Target, insulin-like growth factor binding protein 7: GPSIVTPPKDIWNVTGAKIYMSCEVLGVPTPVLTWNKILRGQYGVQRLELLPGDRDNLAIQTRGGPEKHEVTGWVLISPLSKEDAGEYECHASNSKGEATASARITVVDALQEIP

Starting design, an 84-residue minibinder: GRTLAELAAFRREVQRNFERTLPIHRRRKRARAGEAERGRRARRDPEDAEELAEELGHRIGYVYRTHAENVRNISLEEAALRRQ

Folding the sequences together gives this model.
Amino acid sequence: GPSIVTPPKDIWNVTGAKIYMSCEVLGVPTPVLTWNKILRGQYGVQRLELLPGDRDNLAIQTRGGPEKHEVTGWVLISPLSKEDAGEYECHASNSKGEATASARITVVDALQEIP
Amino acid sequence: GRTLAELAAFRREVQRNFERTLPIHRRRKRARAGEAERGRRARRDPEDAEELAEELGHRIGYVYRTHAENVRNISLEEAALRRQ
Repeated sequence: GPSIVTPPKDIWNVTGAKIYMSCEVLGVPTPVLTWNKILRGQYGVQRLELLPGDRDNLAIQTRGGPEKHEVTGWVLISPLSKEDAGEYECHASNSKGEATASARITVVDALQEIP
Repeated sequence: GRTLAELAAFRREVQRNFERTLPIHRRRKRARAGEAERGRRARRDPEDAEELAEELGHRIGYVYRTHAENVRNISLEEAALRRQ
């Protein structure tokens, strides 16, 4: 099945920042790459696919093609807000199987100058 | 832990995510299948589009399975809260 050659990495930043999360996968047939937000509860996890247009501050980009059997995906968030914090999963799948890797976005409030 | 009201709101969010996700992948699959058909008729290289259309078919299956798991896990949490 697919393999993740470059998994996403944990990101830490302040509200208002611009961040990128990336994931690089290989597979034959060339995998479909998507991103999930992971919510972990007492009775299991929920996976919500990140969709273009769901949030004004979030963009999804994917590059690569069948000829190279390599796909790279990005999640771009600007400006970063507290609602963006959490666990994100790169998901790659084809007819032969699937592979996942996850990373956490941590968001802290930007410091404000006290008069 | 989530309250029953928060869980109800989250169930709606999960449903909305599924309702938006499924058509996107279906449209992508149909687009690639159409590209492959036009390539065959024009004697161009249709194999890449056909391959992607097939993989998007498997992706649609994953979308259904993921939604079912999401709903099941929410329902288990709801049942536990109602027993308290």

The site lay across the target's strands and their adjoining loops. At its center was the strand from Val45 to Glu49, flanked by loops carrying Tyr43 on one side and Leu51, Pro52 and Asp54 on the other. The binder's first helix lay against target Leu48 and its neighbors. The second helix ran from target Pro29 and Ser95, across Val32, Thr34 and His91, to Tyr43. All structures and binding changes described here were computed by a predictive model, not measured.

## Mutant 1: Glu55His

For binding to the target, Glu55His was predicted to be harmful. Binder Glu55, in the second helix, had rested against target Pro29 and Asn94 and hydrogen-bonded to the Ser95 backbone. Histidine left Pro29 for Val32 and bonded to the backbone from Ser93 to Ser95. Elsewhere, binder Glu51 gained a bond to target Ser95, while binder Ile74 lost target Gln46. The added hydrogen bonds apparently did not repay the rearrangement, and the swap was dropped.

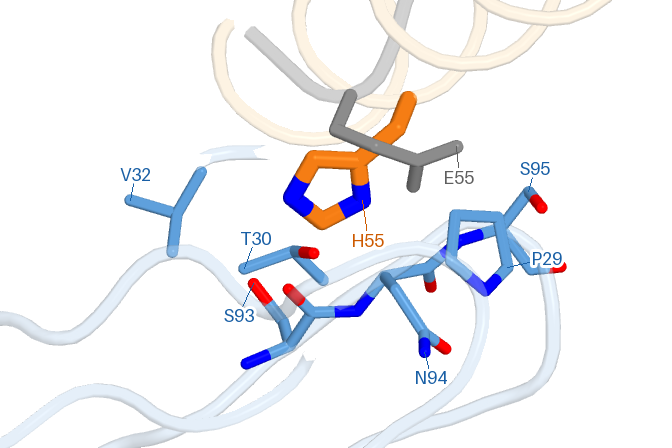
Glu55His near target Pro29, Val32 and Ser93 to Ser95, with the old side chain gray, the new one orange and target residues blue. Dashes in these pictures mark polar contacts in a single prediction; the description keeps to bonds found in a majority of the models.

## Mutant 2: Asn17Phe + Leu76Phe

If Asn17Phe + Leu76Phe was made, binding was expected to be far poorer. In the first helix, Asn17 had touched target Leu48 and hydrogen-bonded to the Glu49 backbone, a bond that a phenyl ring cannot make. The binder shifted, placing Phe17 on a different target patch that included Tyr20 and Trp74. Binder position 76 lost target Tyr43, and other first-helix residues let go of Leu48 and Glu49. Either swap could have contributed, and neither was kept.

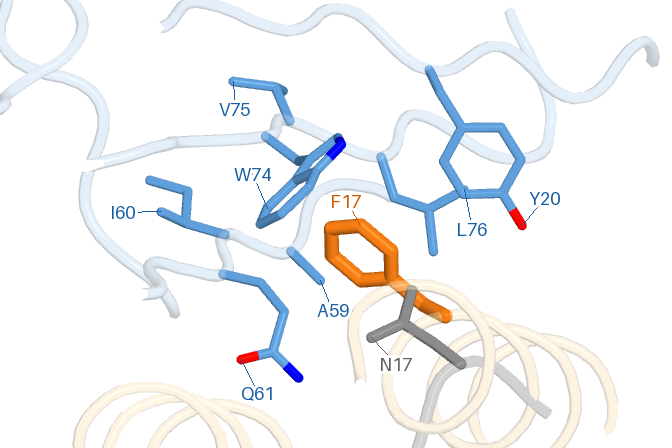
Asn17Phe near target Tyr20, Ile60 and Trp74, with the old binder laid onto the new pose.

## Mutant 3: Asp48Glu + Glu55Gln

Should the binder carry Asp48Glu + Glu55Gln, its affinity was predicted to hold about steady. Binder position 48 made no lasting contact with either side chain. Gln55 reproduced the glutamate's contacts with target Pro29, Asn94 and the Ser95 backbone, suggesting that shape and hydrogen bonding mattered more here than charge. The starting design remained the running best.

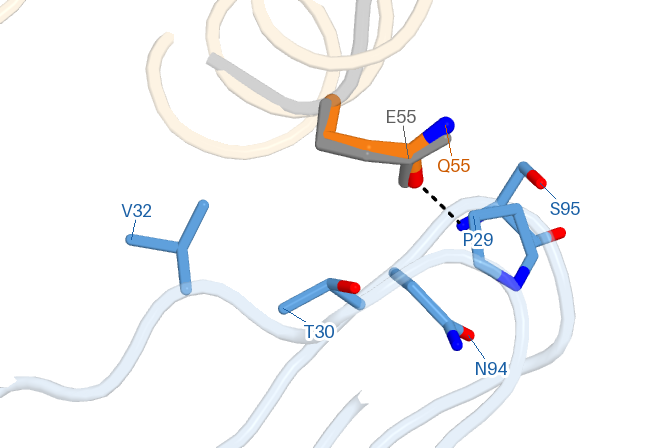
Glu55Gln beside target Pro29, Asn94 and Ser95.

## Mutant 4: Phe10Gly

Assuming the binder acquired Phe10Gly, the modelled complex was far less stable. Phe10, in the first helix, had covered target Leu39, Gln46 and Leu48, and without it the binder could not be placed reliably. Glycine offers no side chain for packing and tends to loosen a helix, either of which could account for the loss. The swap was discarded.

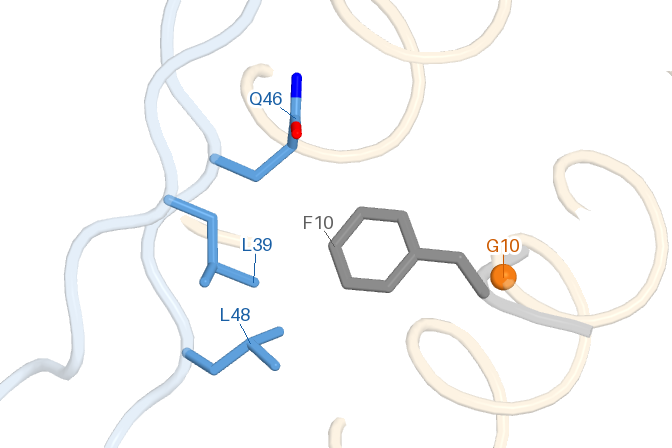
Phe10Gly near target Leu39, Gln46 and Leu48, with the mutant laid onto the earlier pose.

## Mutant 5: Ile24Tyr

The Ile24Tyr mutant's predicted affinity, compared with that of the running best, was higher. Ile24, in the first helix, had only grazed target Leu51, whereas tyrosine lay against both Leu51 and Pro52. Its longer reach and flat ring probably suited this nonpolar loop surface, as aromatic rings often pair well with proline. Binder Glu55 also engaged target Ser95 more fully, though binder Thr66 lost target Arg47. Ile24Tyr was carried forward.

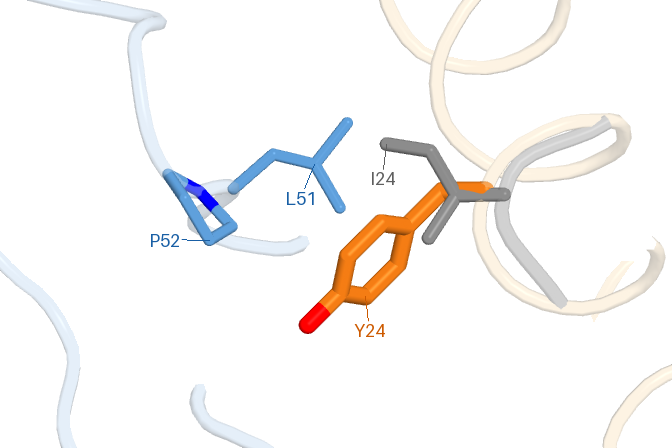
Ile24Tyr beside target Leu51 and Pro52.

## Mutant 6: Asn73Gly + Glu77Asp

For binding to the target, Asn73Gly + Glu77Asp was computed to be very harmful. Both original residues had touched target Tyr43 from late in the second helix, and Asn73 had hydrogen-bonded to the Val45 backbone. No trustworthy arrangement emerged for the mutant. Glycine removed the bonding amide and aspartate shortened the reach toward Tyr43, but their effects could not be separated. Both were dropped.

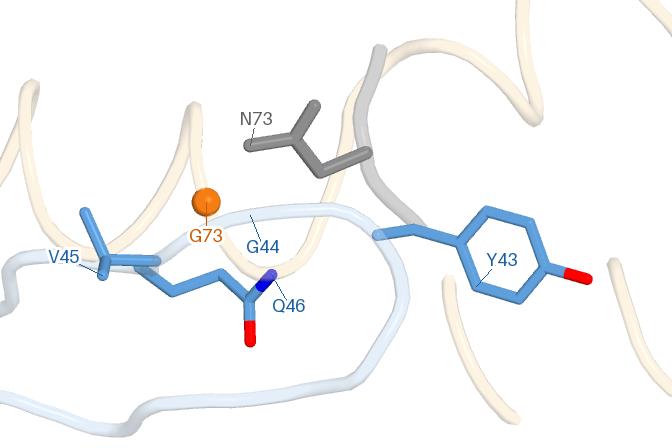
Asn73Gly near target Tyr43 to Gln46, with the mutant overlaid on the earlier pose.

## Mutant 7: Glu55Tyr

If Glu55Tyr was made, binding was predicted to be poorer. Glutamate had fitted against target Pro29, Asn94 and Ser95, while tyrosine found no consistent partner. Its neighbors suffered too: binder Leu56 and Arg59 lost target Val32, and binder His58 lost target Ser95. Together with the histidine result, this suggested that a ring fitted poorly where a flexible polar chain had sat. Glu55 stayed.

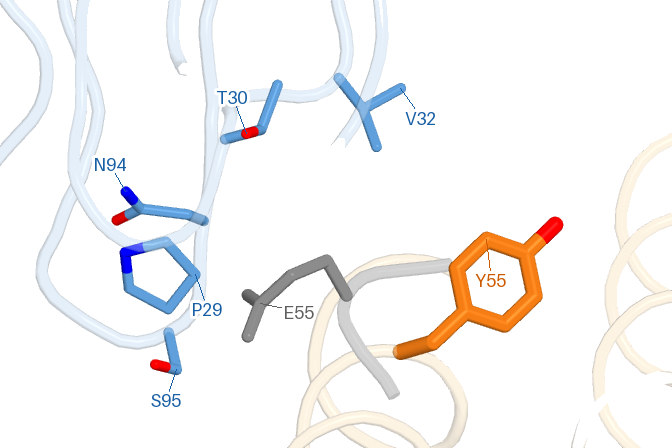
Glu55Tyr beside target Pro29, Val32, Asn94 and Ser95.

## Mutant 8: Phe10Leu

Should the binder carry Phe10Leu, its affinity was expected to rise. In the running best, Phe10 touched target Leu39 and Gln46, and leucine retained only Gln46. However, binder Arg2 gained a hydrogen bond to the target's Arg40 backbone, and binder Val14 reached Gln46. A smaller hydrophobic side chain may have let these neighbors settle while preserving the packing and helix support that glycine lacked. Phe10Leu joined Ile24Tyr in the running best.

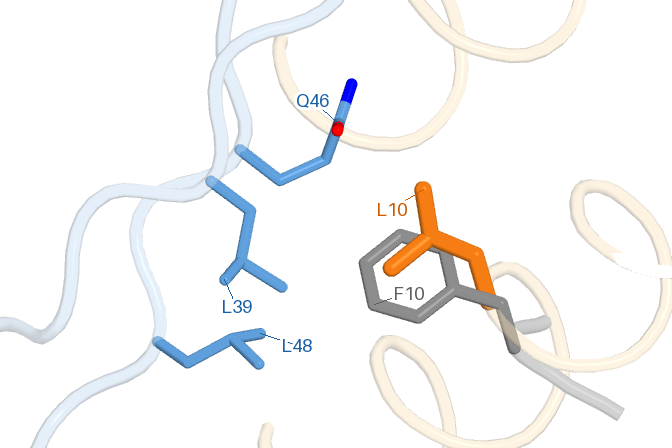
Phe10Leu beside target Leu39, Gln46 and Leu48.

## Mutant 9: Arg2Glu + His25Arg

Assuming the binder acquired Arg2Glu + His25Arg, the complex was predicted to be much less stable. Arg2, in the binder's opening loop, had bonded to target Gln46 and the Arg40 backbone, and His25, in the first helix, to target Glu49. The mutant's placement was too uncertain to show what replaced these bonds. The charge reversal at position 2 and the longer side chain at 25 were both plausible causes, and neither was retained.

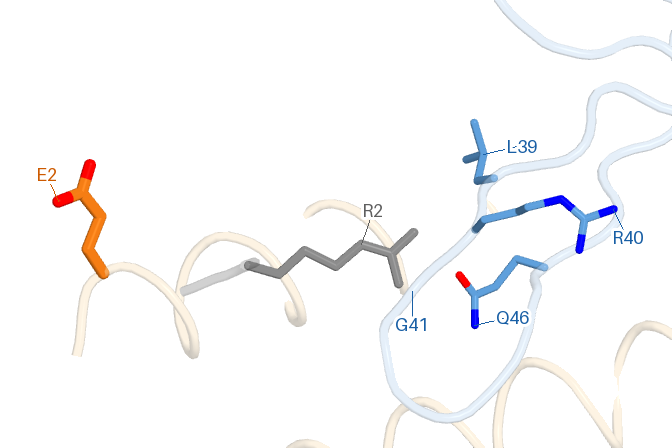
Arg2Glu near target Arg40 and Gln46, with the mutant superimposed on the earlier pose.

## Mutant 10: Arg59Tyr

Seemingly, the Arg59Tyr mutant's computed affinity was far lower than that of the running best. From the second helix, Arg59 had lain over target Val32 and Thr34, hydrogen-bonded to Thr34 and His91, and formed a salt bridge with Glu49. Neutral tyrosine cannot form that bridge, which may have mattered in this background, but no dependable complex was available to show the cause. The running best was unchanged.

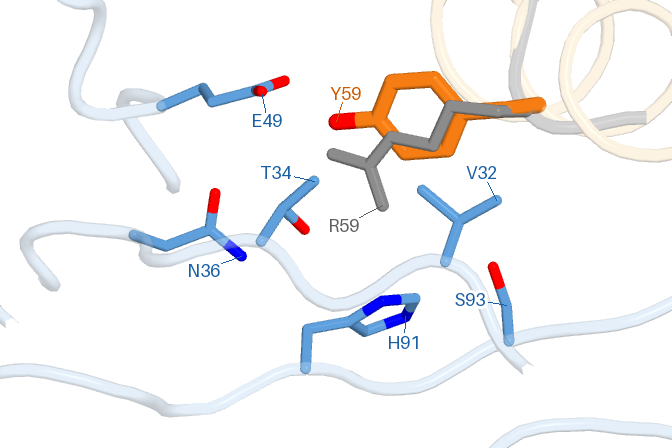
Arg59Tyr near target Val32, Thr34, Glu49 and His91, with the mutant laid onto the earlier pose.

## Mutant 11: Pro23Ala

For predicted binding, Pro23Ala was essentially inconsequential. Neither residue at this first-helix position held a contact with the target, although binder Thr21 picked up target Leu51. Alanine usually suits a helix better than proline, but no benefit showed at the interface, and the swap was not carried forward.

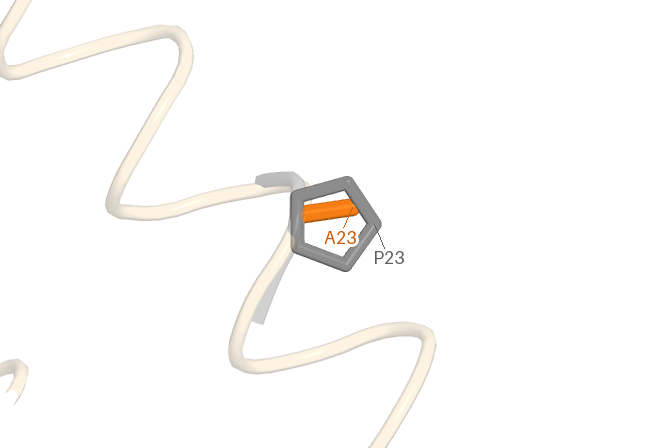
Pro23Ala, with no target residue close enough to be drawn.

## Mutant 12: Asn70Asp

If Asn70Asp was made, binding was expected to be far poorer. Asn70, in the second helix, had touched target Gln46 and hydrogen-bonded to the Arg47 backbone, whereas the mutant could not be docked with confidence. Aspartate has nearly the same shape, but its charged side chain cannot donate a hydrogen bond, so the amide was probably what this strand required. Asn70 stayed.

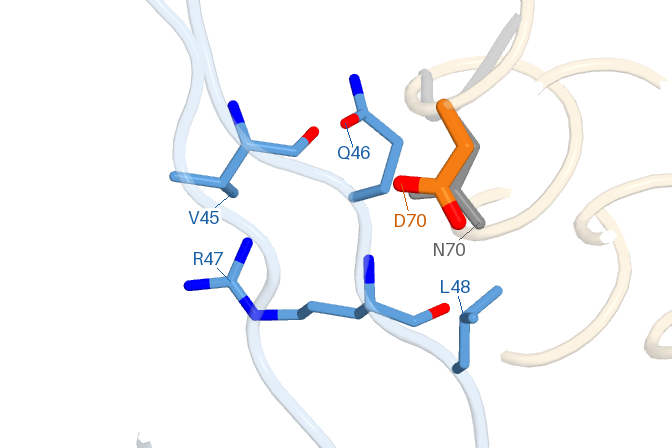
Asn70Asp near target Val45 to Leu48, with the mutant overlaid on the earlier pose.

## Mutant 13: Asn17Glu

Should the binder carry Asn17Glu, its affinity was predicted to fall sharply. Asparagine had sat against target Leu48 and bonded to the Glu49 backbone, and with glutamate the binder's position became uncertain. Glutamate is longer, lacks a side-chain donor and would bring negative charge near target Glu49 and Asp54, all plausible liabilities. The swap was dropped.

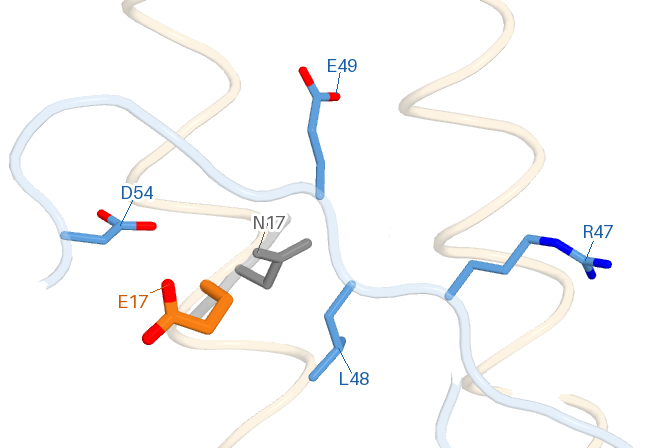
Asn17Glu near target Leu48, Glu49 and Asp54, with the mutant superimposed on the earlier pose.

## Mutant 14: Gly39Leu + Arg59Tyr

Assuming the binder acquired Gly39Leu + Arg59Tyr, the modelled complex was more stable. Tyr59 kept arginine's contacts with target Val32 and Thr34, gave up the His91 bond, and replaced the Glu49 salt bridge with packing and a hydrogen bond. Binder position 39, in the first helix, had no regular target contact before or after.

Arg59Tyr alone had fared far worse on the same running best, so Gly39Leu made the difference between those two mutants, although its contacts did not explain how. Leucine may have steadied the helix enough for tyrosine to seat. Gly39Leu was never tried alone, leaving open whether tyrosine helped or was merely tolerated. Both swaps were carried forward.

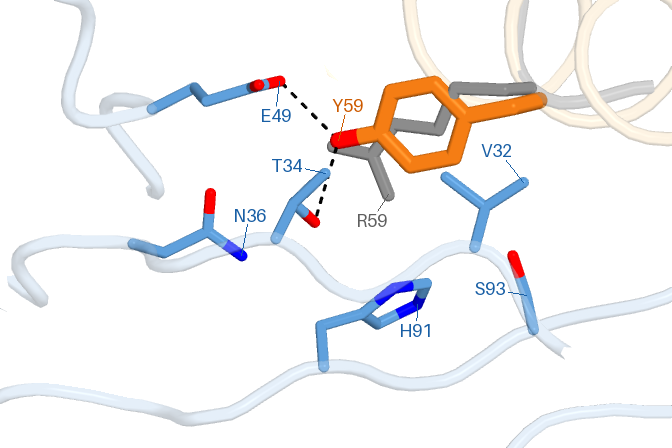
Arg59Tyr beside target Val32, Thr34, Glu49 and His91.

## Mutant 15: Leu52Met

Seemingly, the Leu52Met mutant's predicted affinity was about the same as that of the running best. Leu52, in the second helix, had just brushed target Val32, and methionine leaned on Thr30 instead. This looked like an even trade of peripheral contacts, and Leu52 was kept.

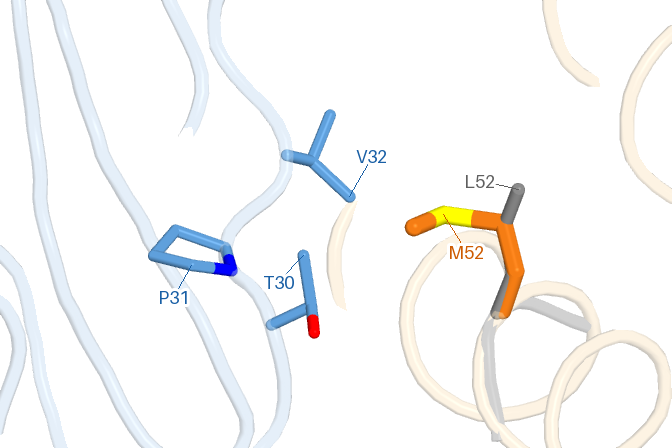
Leu52Met beside target Thr30, Pro31 and Val32.

## Mutant 16: Asn17Asp

For binding to the target, Asn17Asp was predicted to be very harmful. Aspartate matched the size of the asparagine that had bonded to the target's Glu49 backbone, yet no convincing complex formed. Extra length was therefore unlikely to be the whole problem with glutamate. Phenylalanine, glutamate and aspartate all lack asparagine's side-chain donor, which was the simplest shared explanation. Asn17 stayed.

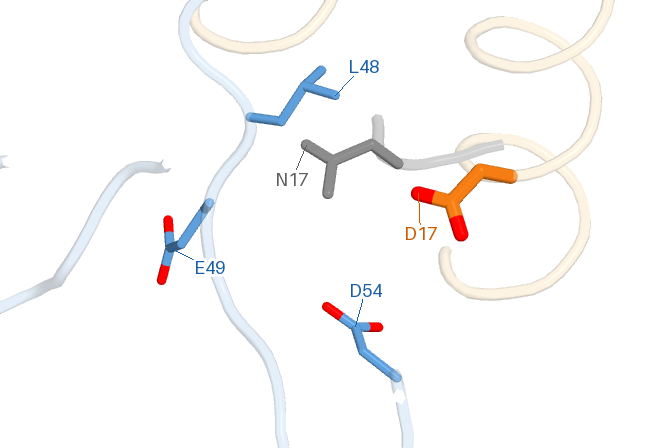
Asn17Asp near target Leu48, Glu49 and Asp54, with the mutant laid onto the earlier pose.

## Mutant 17: His25Gln + Gly34Arg

If His25Gln + Gly34Arg was made, computed binding was far poorer. His25 had touched and hydrogen-bonded to target Glu49, but glutamine held no contact, and binder position 34 made none either way. The first helix also lost the contacts of Val14 with target Gln46 and Thr21 with target Glu49, while the second gained some at target Val32, Asn94 and Ser95. A loosened hold on Glu49 was a reasonable explanation, though an indirect effect of Gly34Arg could not be excluded. Neither swap was kept.

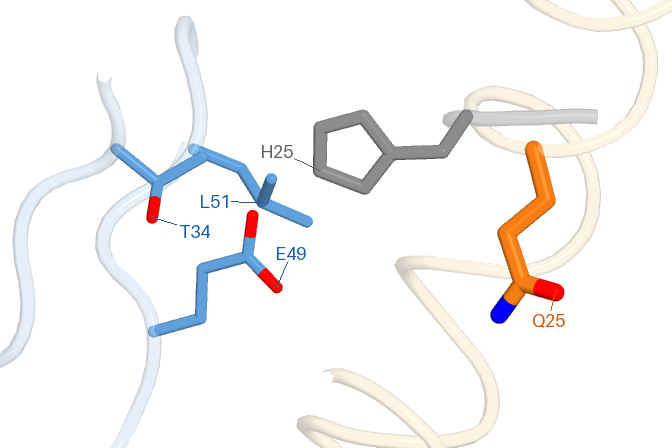
His25Gln beside target Thr34, Glu49 and Leu51.

## Mutant 18: Glu51Leu + Ile74Thr

Should the binder carry Glu51Leu + Ile74Thr, its affinity was expected to fall steeply. Toward opposite ends of the second helix, Glu51 had met target Pro29 and bonded to the Thr30 backbone, and Ile74 had rested on target Gln46. Leucine cannot make that side-chain bond, and threonine offers less nonpolar surface. The mutant had no reliable placement, and either loss might have been responsible. Both swaps were dropped.

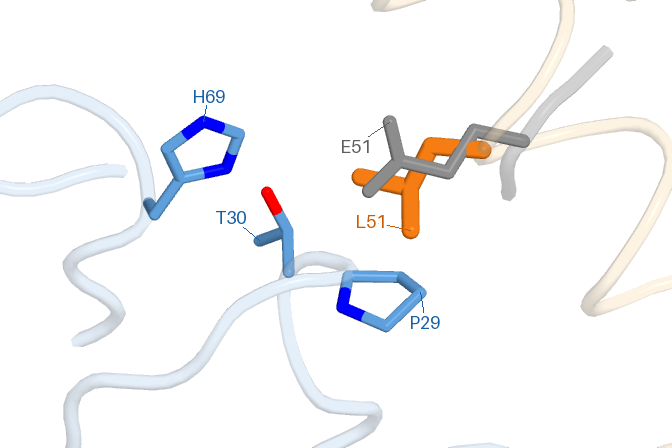
Glu51Leu near target Pro29, Thr30 and His69, with the mutant overlaid on the earlier pose.

## Mutant 19: Glu55Met + Ala80Lys

Assuming the binder acquired Glu55Met + Ala80Lys, the predicted complex was far less stable. Glu55 had hydrogen-bonded to the side chain and backbone of target Ser95, and Ala80, late in the second helix, had sat against target Tyr43. Methionine would forfeit those bonds, and lysine might crowd the ring, but the mutant's geometry was too doubtful to confirm either idea. The running best stood.

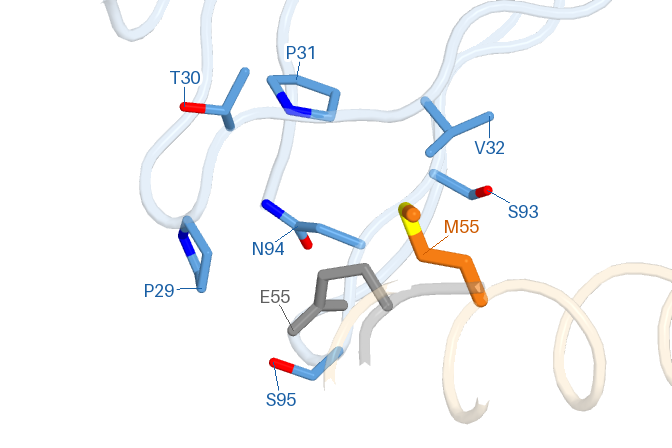
Glu55Met near target Pro29, Asn94 and Ser95, with the mutant superimposed on the earlier pose.

## The best design and what the target favored

The best design carried Phe10Leu + Ile24Tyr + Gly39Leu + Arg59Tyr. It was predicted to bind far better than the start, with a confidently modelled interface.

Its sequence: GRTLAELAALRREVQRNFERTLPYHRRRKRARAGEAERLRRARRDPEDAEELAEELGHYIGYVYRTHAENVRNISLEEAALRRQ

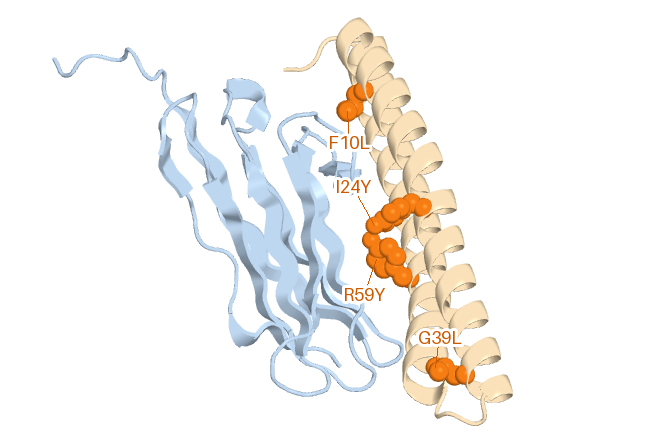
The whole final complex, with the target pale blue, the binder pale orange and the side chains that differ from the start as orange spheres.

The predictions favored a binder that held the backbone of the target's central strand with asparagines: binder Asn17 at Glu49, Asn70 at Arg47 and Asn73 at Val45. The evidence was clearest at 17 and 70, where even aspartate was very costly, while 73 was changed only in a pair. Around this core, they favored a medium hydrophobic side chain at binder position 10 against target Gln46, and tyrosine at 24 against target Leu51 and Pro52. Binder position 55 suited glutamate or glutamine beside target Ser95. Position 59 bridged target Thr34 and Glu49 with arginine, or with tyrosine when binder Leu39 accompanied it.

On the weaker evidence of paired swaps, the predictions also favored keeping binder His25 against target Glu49, along with binder Arg2, Glu51, Ile74 and the residues around target Tyr43. Binder positions 23, 48 and 52 tolerated the swaps tried. The changes to avoid were acids at 17 or 70, glycine at 10, rings at 55, and tyrosine at 59 without leucine at 39.